Swapping side chains on a nanobody against a DUF86 protein

The binder covers a largely helical surface of a DUF86 domain-containing protein from Flammeovirgaceae: one helical stretch rich in amide side chains, the loop that follows it, and an acidic patch near the end of the chain. All structures and binding effects here are computed from models of the complex, and none is measured.

Target sequence: MEYKTELYQHQNFILQLINQTLAETIDVSFDEFQQNEQMKEILYSHLQEIGQAAQEIIYLNISDLDNPEIYKNMASFRNARYHQEAELNHEPVWDIIKNDLPRLEQILENDIQEVEEY

Starting nanobody: DVQLVESGGGLVQPGGSLRLSCAASESRFYIYPYAWYRQGPGEQRELVAVIAGDGSTRYADSVKGRFTISRDNAKNMVYLLMSNLRPEDTAVYYCNRGNKEPWGQGTQVTVSS

A model of the two together, with the target as the first chain:
Amino acid sequence: MEYKTELYQHQNFILQLINQTLAETIDVSFDEFQQNEQMKEILYSHLQEIGQAAQEIIYLNISDLDNPEIYKNMASFRNARYHQEAELNHEPVWDIIKNDLPRLEQILENDIQEVEEY
Amino acid sequence: DVQLVESGGGLVQPGGSLRLSCAASESRFYIYPYAWYRQGPGEQRELVAVIAGDGSTRYADSVKGRFTISRDNAKNMVYLLMSNLRPEDTAVYYCNRGNKEPWGQGTQVTVSS
Repeated sequence: MEYKTELYQHQNFILQLINQTLAETIDVSFDEFQQNEQMKEILYSHLQEIGQAAQEIIYLNISDLDNPEIYKNMASFRNARYHQEAELNHEPVWDIIKNDLPRLEQILENDIQEVEEY
Repeated sequence: DVQLVESGGGLVQPGGSLRLSCAASESRFYIYPYAWYRQGPGEQRELVAVIAGDGSTRYADSVKGRFTISRDNAKNMVYLLMSNLRPEDTAVYYCNRGNKEPWGQGTQVTVSS
């Protein structure tokens, strides 16, 4: 089906960006994260891109999608930056990175089906 | 699961250079970050360098300017070029994908006069 290629492309992009985010935060403390404006900008941007790709998967309306709830969860990452300003609190974003992303990475890695090439 | 094989260690004089290699059996190698860790005698394993899928890198302060991590996505290889080596760089060096079990045997680097 045509949507299998598009699904794979979005899933692969999400997996790449999760792993990029995890790599950027290896051995980084919350205090280091809070003090580094450039790092915060990069990591919020990654979460926004993850969320947009997850929303694209939701738009495919796949009836037999494995673990469909994770894409709604990830789509909500698009809002992380908007809520930061109102609360002046980066702990929820850090929790996503340190606790949610490793779990989502494992689920997504198991769910991706390779698309055959010609 | 991924298999990672480290090589290239040895005995070298202070100020010398070595290049470590890590061969990965991974179908989607380009997606994943890889890292070099090291463990000296009686010490905890510590992060040395990270290279992400997009080629971006990060280094421990103790090795910045002396070590270079790189990757070859066509060959599924990760490298650590170590220059200006010091006795405190003596350790077993490990290649790993994000601090995941199992760890390999590593490759011994010894810096001694």

Numbering runs sequentially along each chain and follows no antibody scheme. Every swap is made in the binder, and each variant is compared with the current lead, initially the starting nanobody.

1. What happens with proline in place of Ser56, a CDR2 residue that hydrogen-bonds to target Gln20? Result: Predicted affinity falls. Proline has no hydroxyl and makes no lasting contact with the target, so the lost bond is a likely cause.

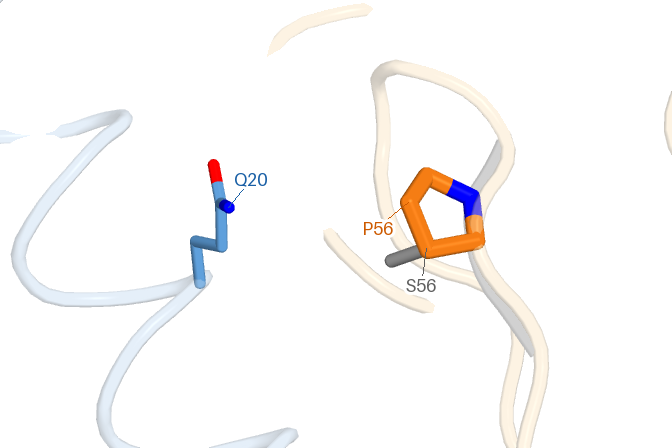
Proline in place of Ser56 near Gln20, with the old side chain gray, the new one orange and target residues blue. The close-ups each come from a single predicted structure, whose polar contacts are dashed; some don't hold up in repeat predictions, and the text doesn't count them.

2. Asp54 in CDR2 also hydrogen-bonds to target Gln20. How does threonine in place of Asp54 fare? Result: The variant is a poorer predicted binder. Threonine only grazes target Gln16 and Gln20, and the missing bond probably outweighs new packing between binder Arg28 and target Ile112.

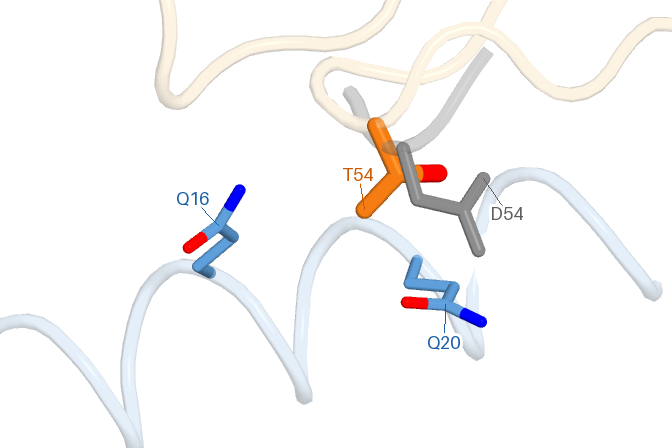
Threonine in place of Asp54, with target Gln16 and Gln20.

3. What about tyrosine in place of Arg58, the CDR2 residue that hydrogen-bonds to the backbone of target Ala23 and Ile26 and rests against Ile26? Result: Predicted affinity falls sharply. The complex cannot be modelled reliably, but a rigid ring would plausibly struggle to replace arginine's flexible reach and multiple hydrogen-bond donors.

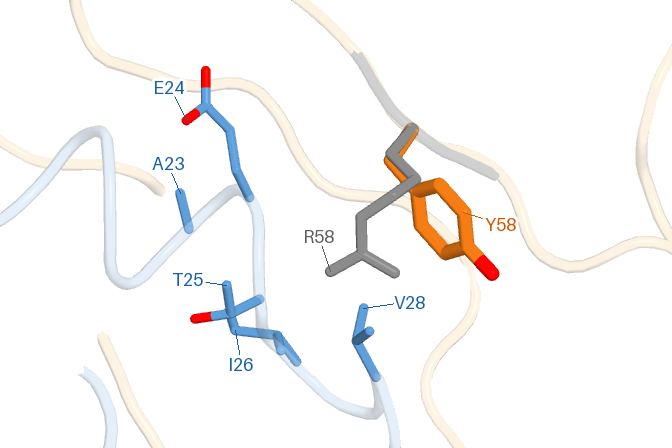
Tyrosine in place of Arg58, overlaid on the earlier design's pose beside target Ala23 to Ile26 and Val28.

4. How does lysine in place of Arg58 handle the same backbone site? Result: Predicted affinity is essentially unchanged, and the current lead stays. Lysine bonds to the backbone of target Glu24 and Ile26, while binder Arg28 and Ile31 gain contact with target Ile112 and Asn12, respectively. Another long, positive donor seems adequate here.

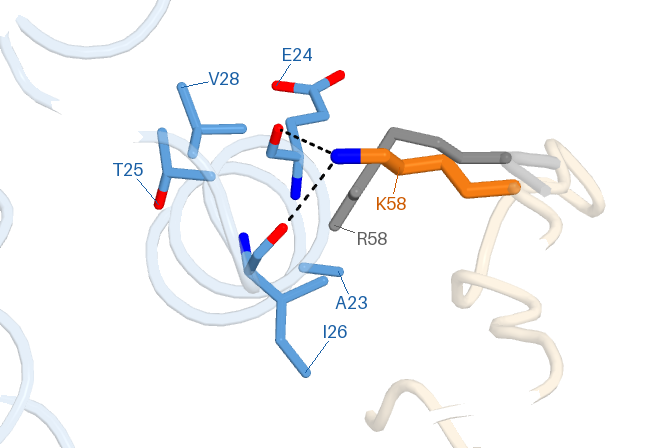
Lysine in place of Arg58, with target Ala23 to Ile26 and Val28.

5. What does glutamine in place of Asp54, a partner of target Gln20, do? Result: The predicted effect is negative. Glutamine keeps a hydrogen bond to Gln20 and adds packing against target Gln16, so the contacts do not explain the decline.

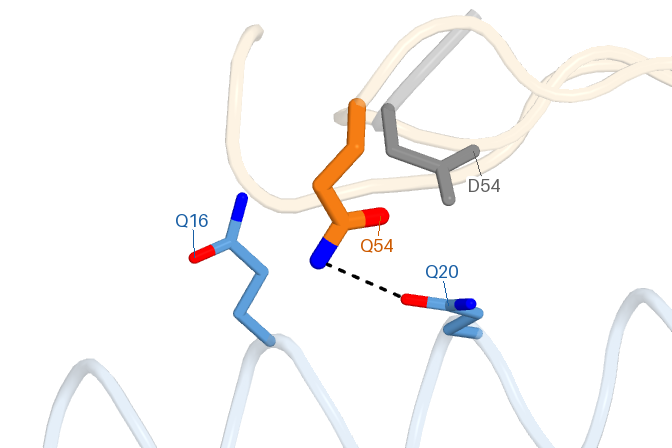
Glutamine in place of Asp54, with target Gln16 and Gln20.

6. Arg28 in CDR1 forms a salt bridge with target Glu114. What follows from valine in place of Arg28? Result: The variant is predicted to bind more weakly. Its placement on the target is uncertain, though losing both length and charge beside an acidic patch may be responsible.

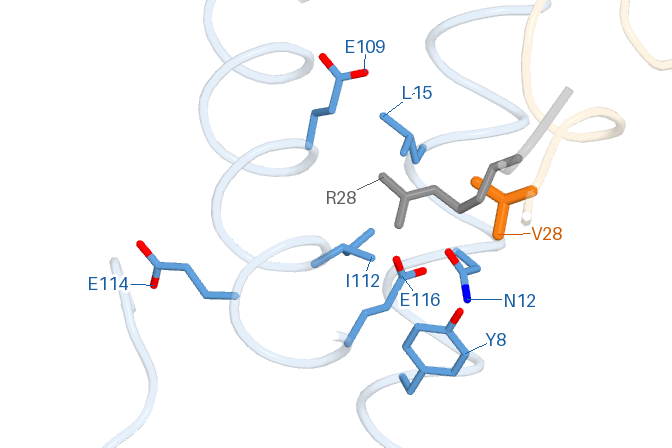
Valine in place of Arg28, with target residues including Ile112, Glu114 and Glu116.

7. And threonine in place of Arg28, at the same bridge to Glu114? Result: Predicted affinity falls, again without a dependable model of the complex. A hydroxyl on a short side chain appears to be no substitute for arginine.

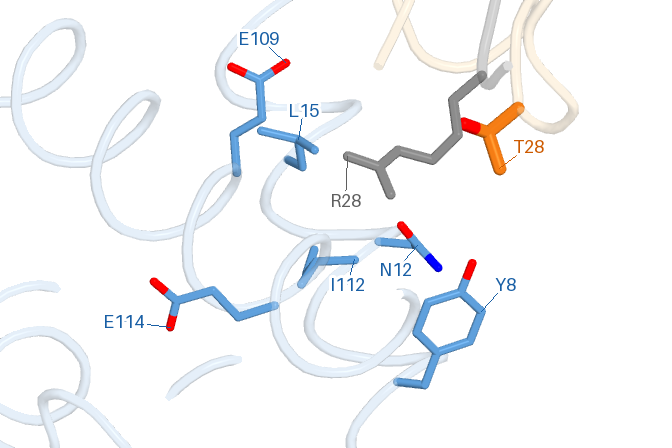
Threonine in place of Arg28, with target residues including Glu109, Ile112 and Glu114.

8. What comes of methionine in place of Tyr32, a CDR1 residue that lies against target Asn19 and Glu109 and hydrogen-bonds to the latter? Result: The predicted effect is about neutral, so the swap is not kept. Methionine retains only the packing on Glu109. Binder Arg28 now contacts target Ile112 and bonds to its backbone, which may compensate.

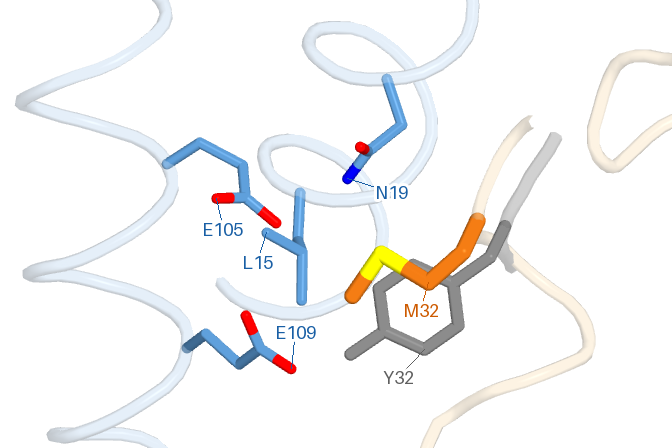
Methionine in place of Tyr32, with target Leu15, Asn19, Glu105 and Glu109.

9. How does leucine in place of Arg28, the partner of target Glu114, compare? Result: It is a poorer predicted binder. Leucine merely brushes target Tyr8, Ile112 and Glu116. Like valine and threonine, it probably lacks the reach or charge to engage this patch.

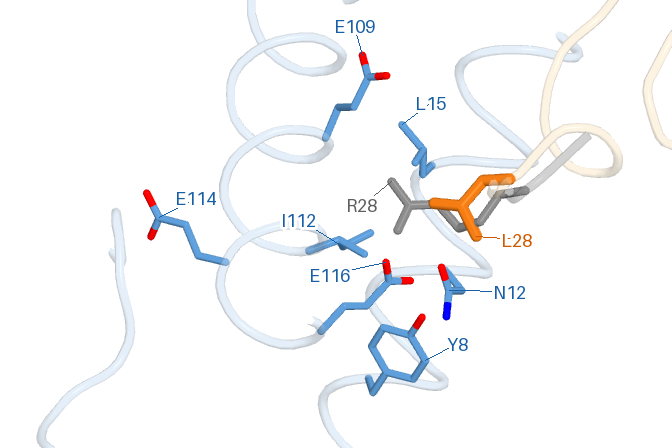
Leucine in place of Arg28, with target residues including Tyr8, Ile112, Glu114 and Glu116.

10. Gly53 in CDR2 makes only glancing contact with target Gln20. What happens with valine in place of Gly53? Result: Predicted affinity rises, and this variant becomes the current lead. Valine packs against target Asn19 and Gln20 and makes a backbone hydrogen bond to Gln20. Binder Asp54 gains packing and a backbone bond there too, and binder Ile31 gains a backbone bond to Asn19. The closer fit to the helix apparently outweighs losing the Arg28 bridge to target Glu114 and the Tyr32 contact with Asn19.

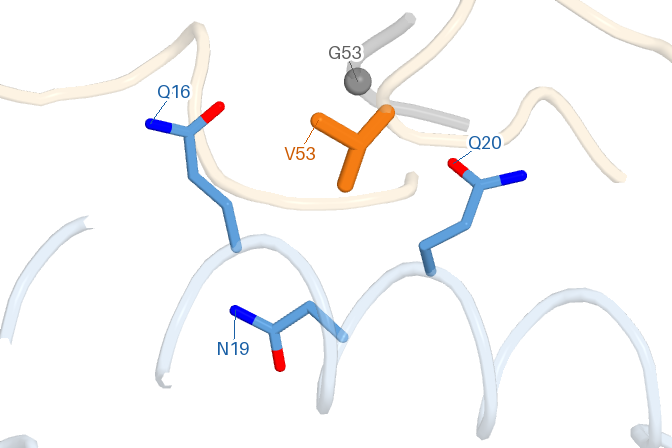
Valine in place of Gly53, with target Gln16, Asn19 and Gln20.

11. With Val53 present, what does lysine in place of Arg58 do at the backbone of target Ala23 and Ile26? Result: The predicted effect is negative. Lysine again bonds to target Glu24 and Ile26, and binder Tyr30 gains contact with target Gln16. The Ala23 bond may matter more now, but the contacts do not settle why this swap was neutral before.

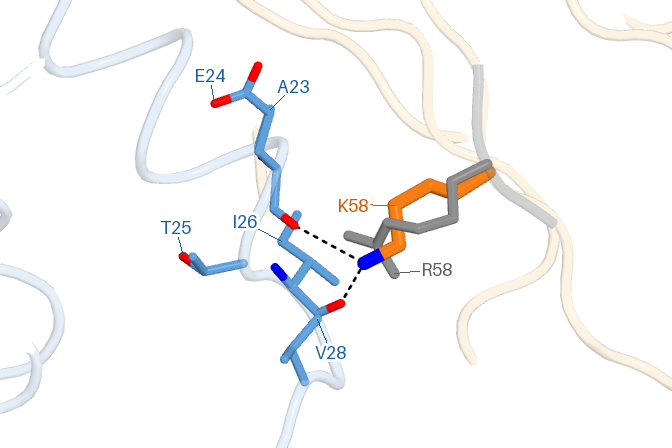
Lysine in place of Arg58, beside target Ala23 to Ile26 and Val28.

12. What about serine in place of Arg58, facing those same backbone groups? Result: The variant is predicted to bind far more weakly. Serine holds no stable contact with the target and is presumably too short to reach the loop.

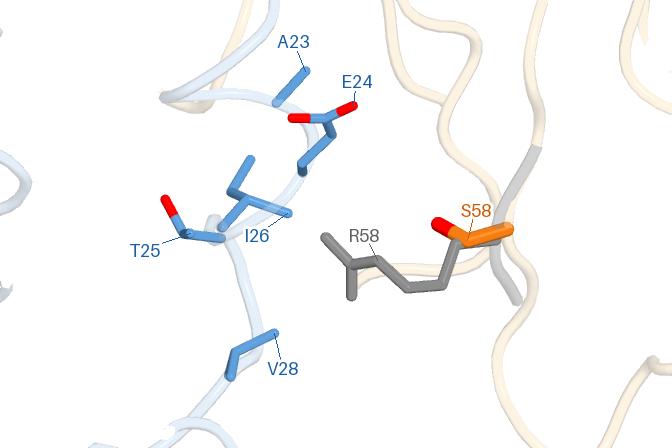
Serine in place of Arg58, with target Ala23 to Ile26 and Val28.

13. Val50 in CDR2 sits against target Ala23 and Ile26. What is the effect of glycine in place of Val50? Result: Predicted affinity falls steeply, and no trustworthy binding arrangement emerges. Removing the side chain probably leaves a gap in a hydrophobic contact.

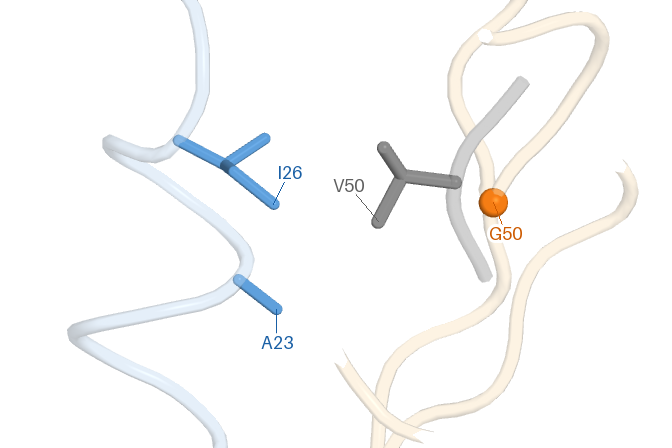
Glycine in place of Val50, with target Ala23 and Ile26.

14. Asp54 now packs on target Gln20 and bonds to it through both side chain and backbone, while lying near the like charge of target Glu24. How does asparagine in place of Asp54 fare? Result: It is a poorer predicted binder. Asparagine keeps the Gln20 contacts and removes the charge clash, which leaves the outcome unexplained.

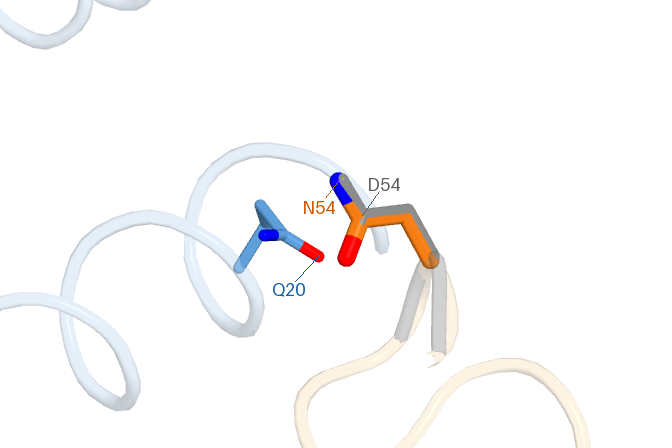
Asparagine in place of Asp54, with target Gln20.

15. What follows from phenylalanine in place of Pro33, a CDR1 residue touching target Asn19 and Ala23? Result: The variant is predicted to bind more tightly and becomes the current lead, with Val53 retained. The ring keeps both contacts and also reaches target Leu22 and Ile26, likely burying more hydrophobic surface. Binder Tyr32 regains its contact with Asn19, while binder Ile31 loses its backbone bond to that residue.

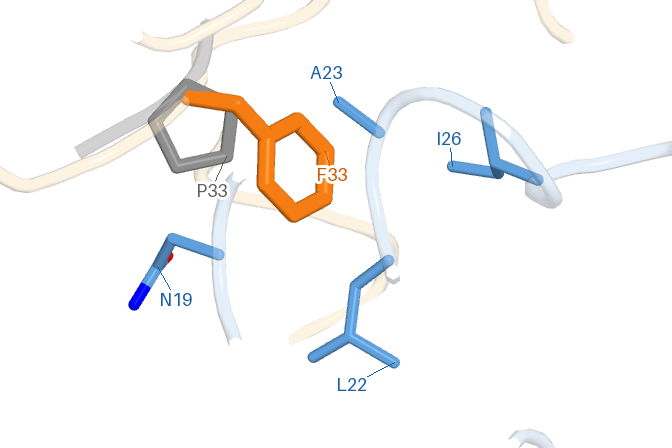
Phenylalanine in place of Pro33, with target Asn19, Leu22, Ala23 and Ile26.

16. Arg58 still bonds to the backbone of target Ala23 and Ile26 and leans on Ile26. With Phe33 present, what does serine in place of Arg58 do? Result: Predicted affinity falls, though less severely than with the earlier serine swap. Serine again makes no persistent contact. Phe33, which gains a backbone bond to target Asn19, may cushion the loss.

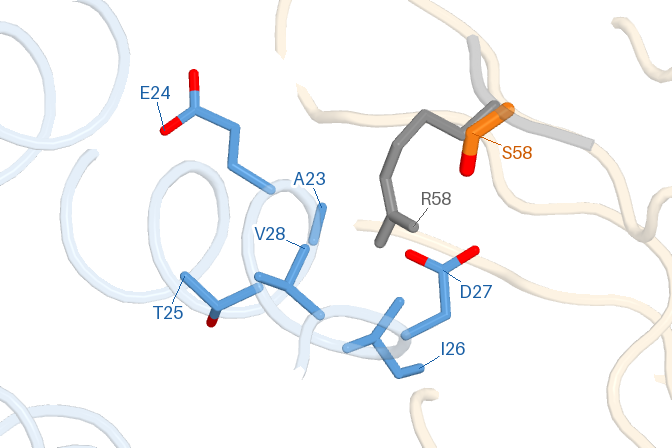
Serine in place of Arg58, with target Ala23 through Val28.

17. What happens with tyrosine in place of Val50, against target Ala23 and Ile26? Result: The predicted effect is strongly negative. Tyrosine touches both and bonds to the Ala23 backbone, but binder Arg58 trades its backbone bonds for a salt bridge with target Asp27, and binder Leu47 loses contact with Asp27. The bulky ring probably crowds its neighbors out of position.

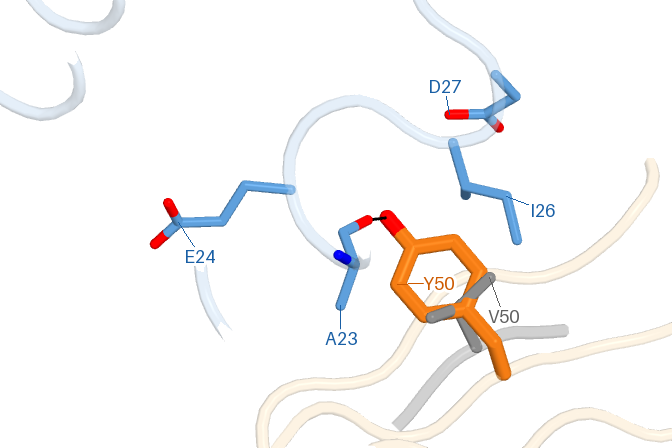
Tyrosine in place of Val50, with target Ala23, Glu24, Ile26 and Asp27.

The best design overall is variant 15, carrying Val53 and Phe33. It is a far better predicted binder than the starting nanobody, and its interface is modelled with confidence.

Final nanobody: DVQLVESGGGLVQPGGSLRLSCAASESRFYIYFYAWYRQGPGEQRELVAVIAVDGSTRYADSVKGRFTISRDNAKNMVYLLMSNLRPEDTAVYYCNRGNKEPWGQGTQVTVSS

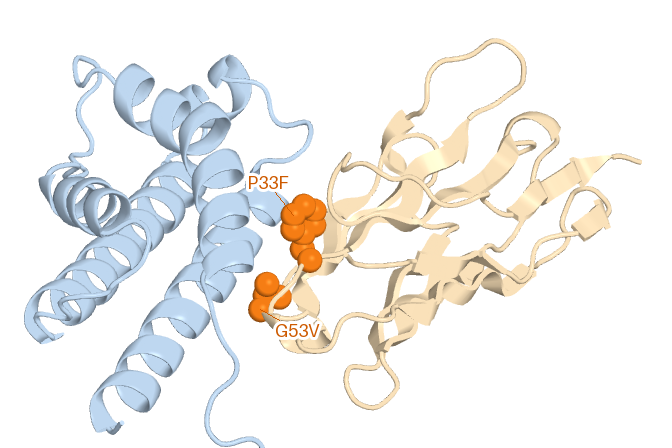
The final complex, with the target pale blue, the binder pale orange and the side chains that differ from the start as orange spheres.

What does this target want from a binder? The predictions favor close nonpolar packing along its helix and loop: an aromatic ring at binder position 33 over target Asn19, Leu22, Ala23 and Ile26, and valine at 53 against Gln16, Asn19 and Gln20. Position 50 favors a compact hydrophobic side chain, with both glycine and tyrosine predicted to be very costly.

Among the binder's polar residues, the models prefer arginine at 58 for bonding to the target backbone, with lysine matching it only in the starting design. They favor aspartate at 54 beside Gln20, despite nearby Glu24, and serine over proline at 56. Shorter, uncharged side chains at 28 are disfavored, although Arg28 ends up resting on target Ile112 without its original salt bridge. Position 32 tolerates methionine in the starting design. Binder Arg97 and Lys100 in CDR3 pair with the target's acidic Glu105 and Glu109 patch, but neither is varied, so their contribution is untested.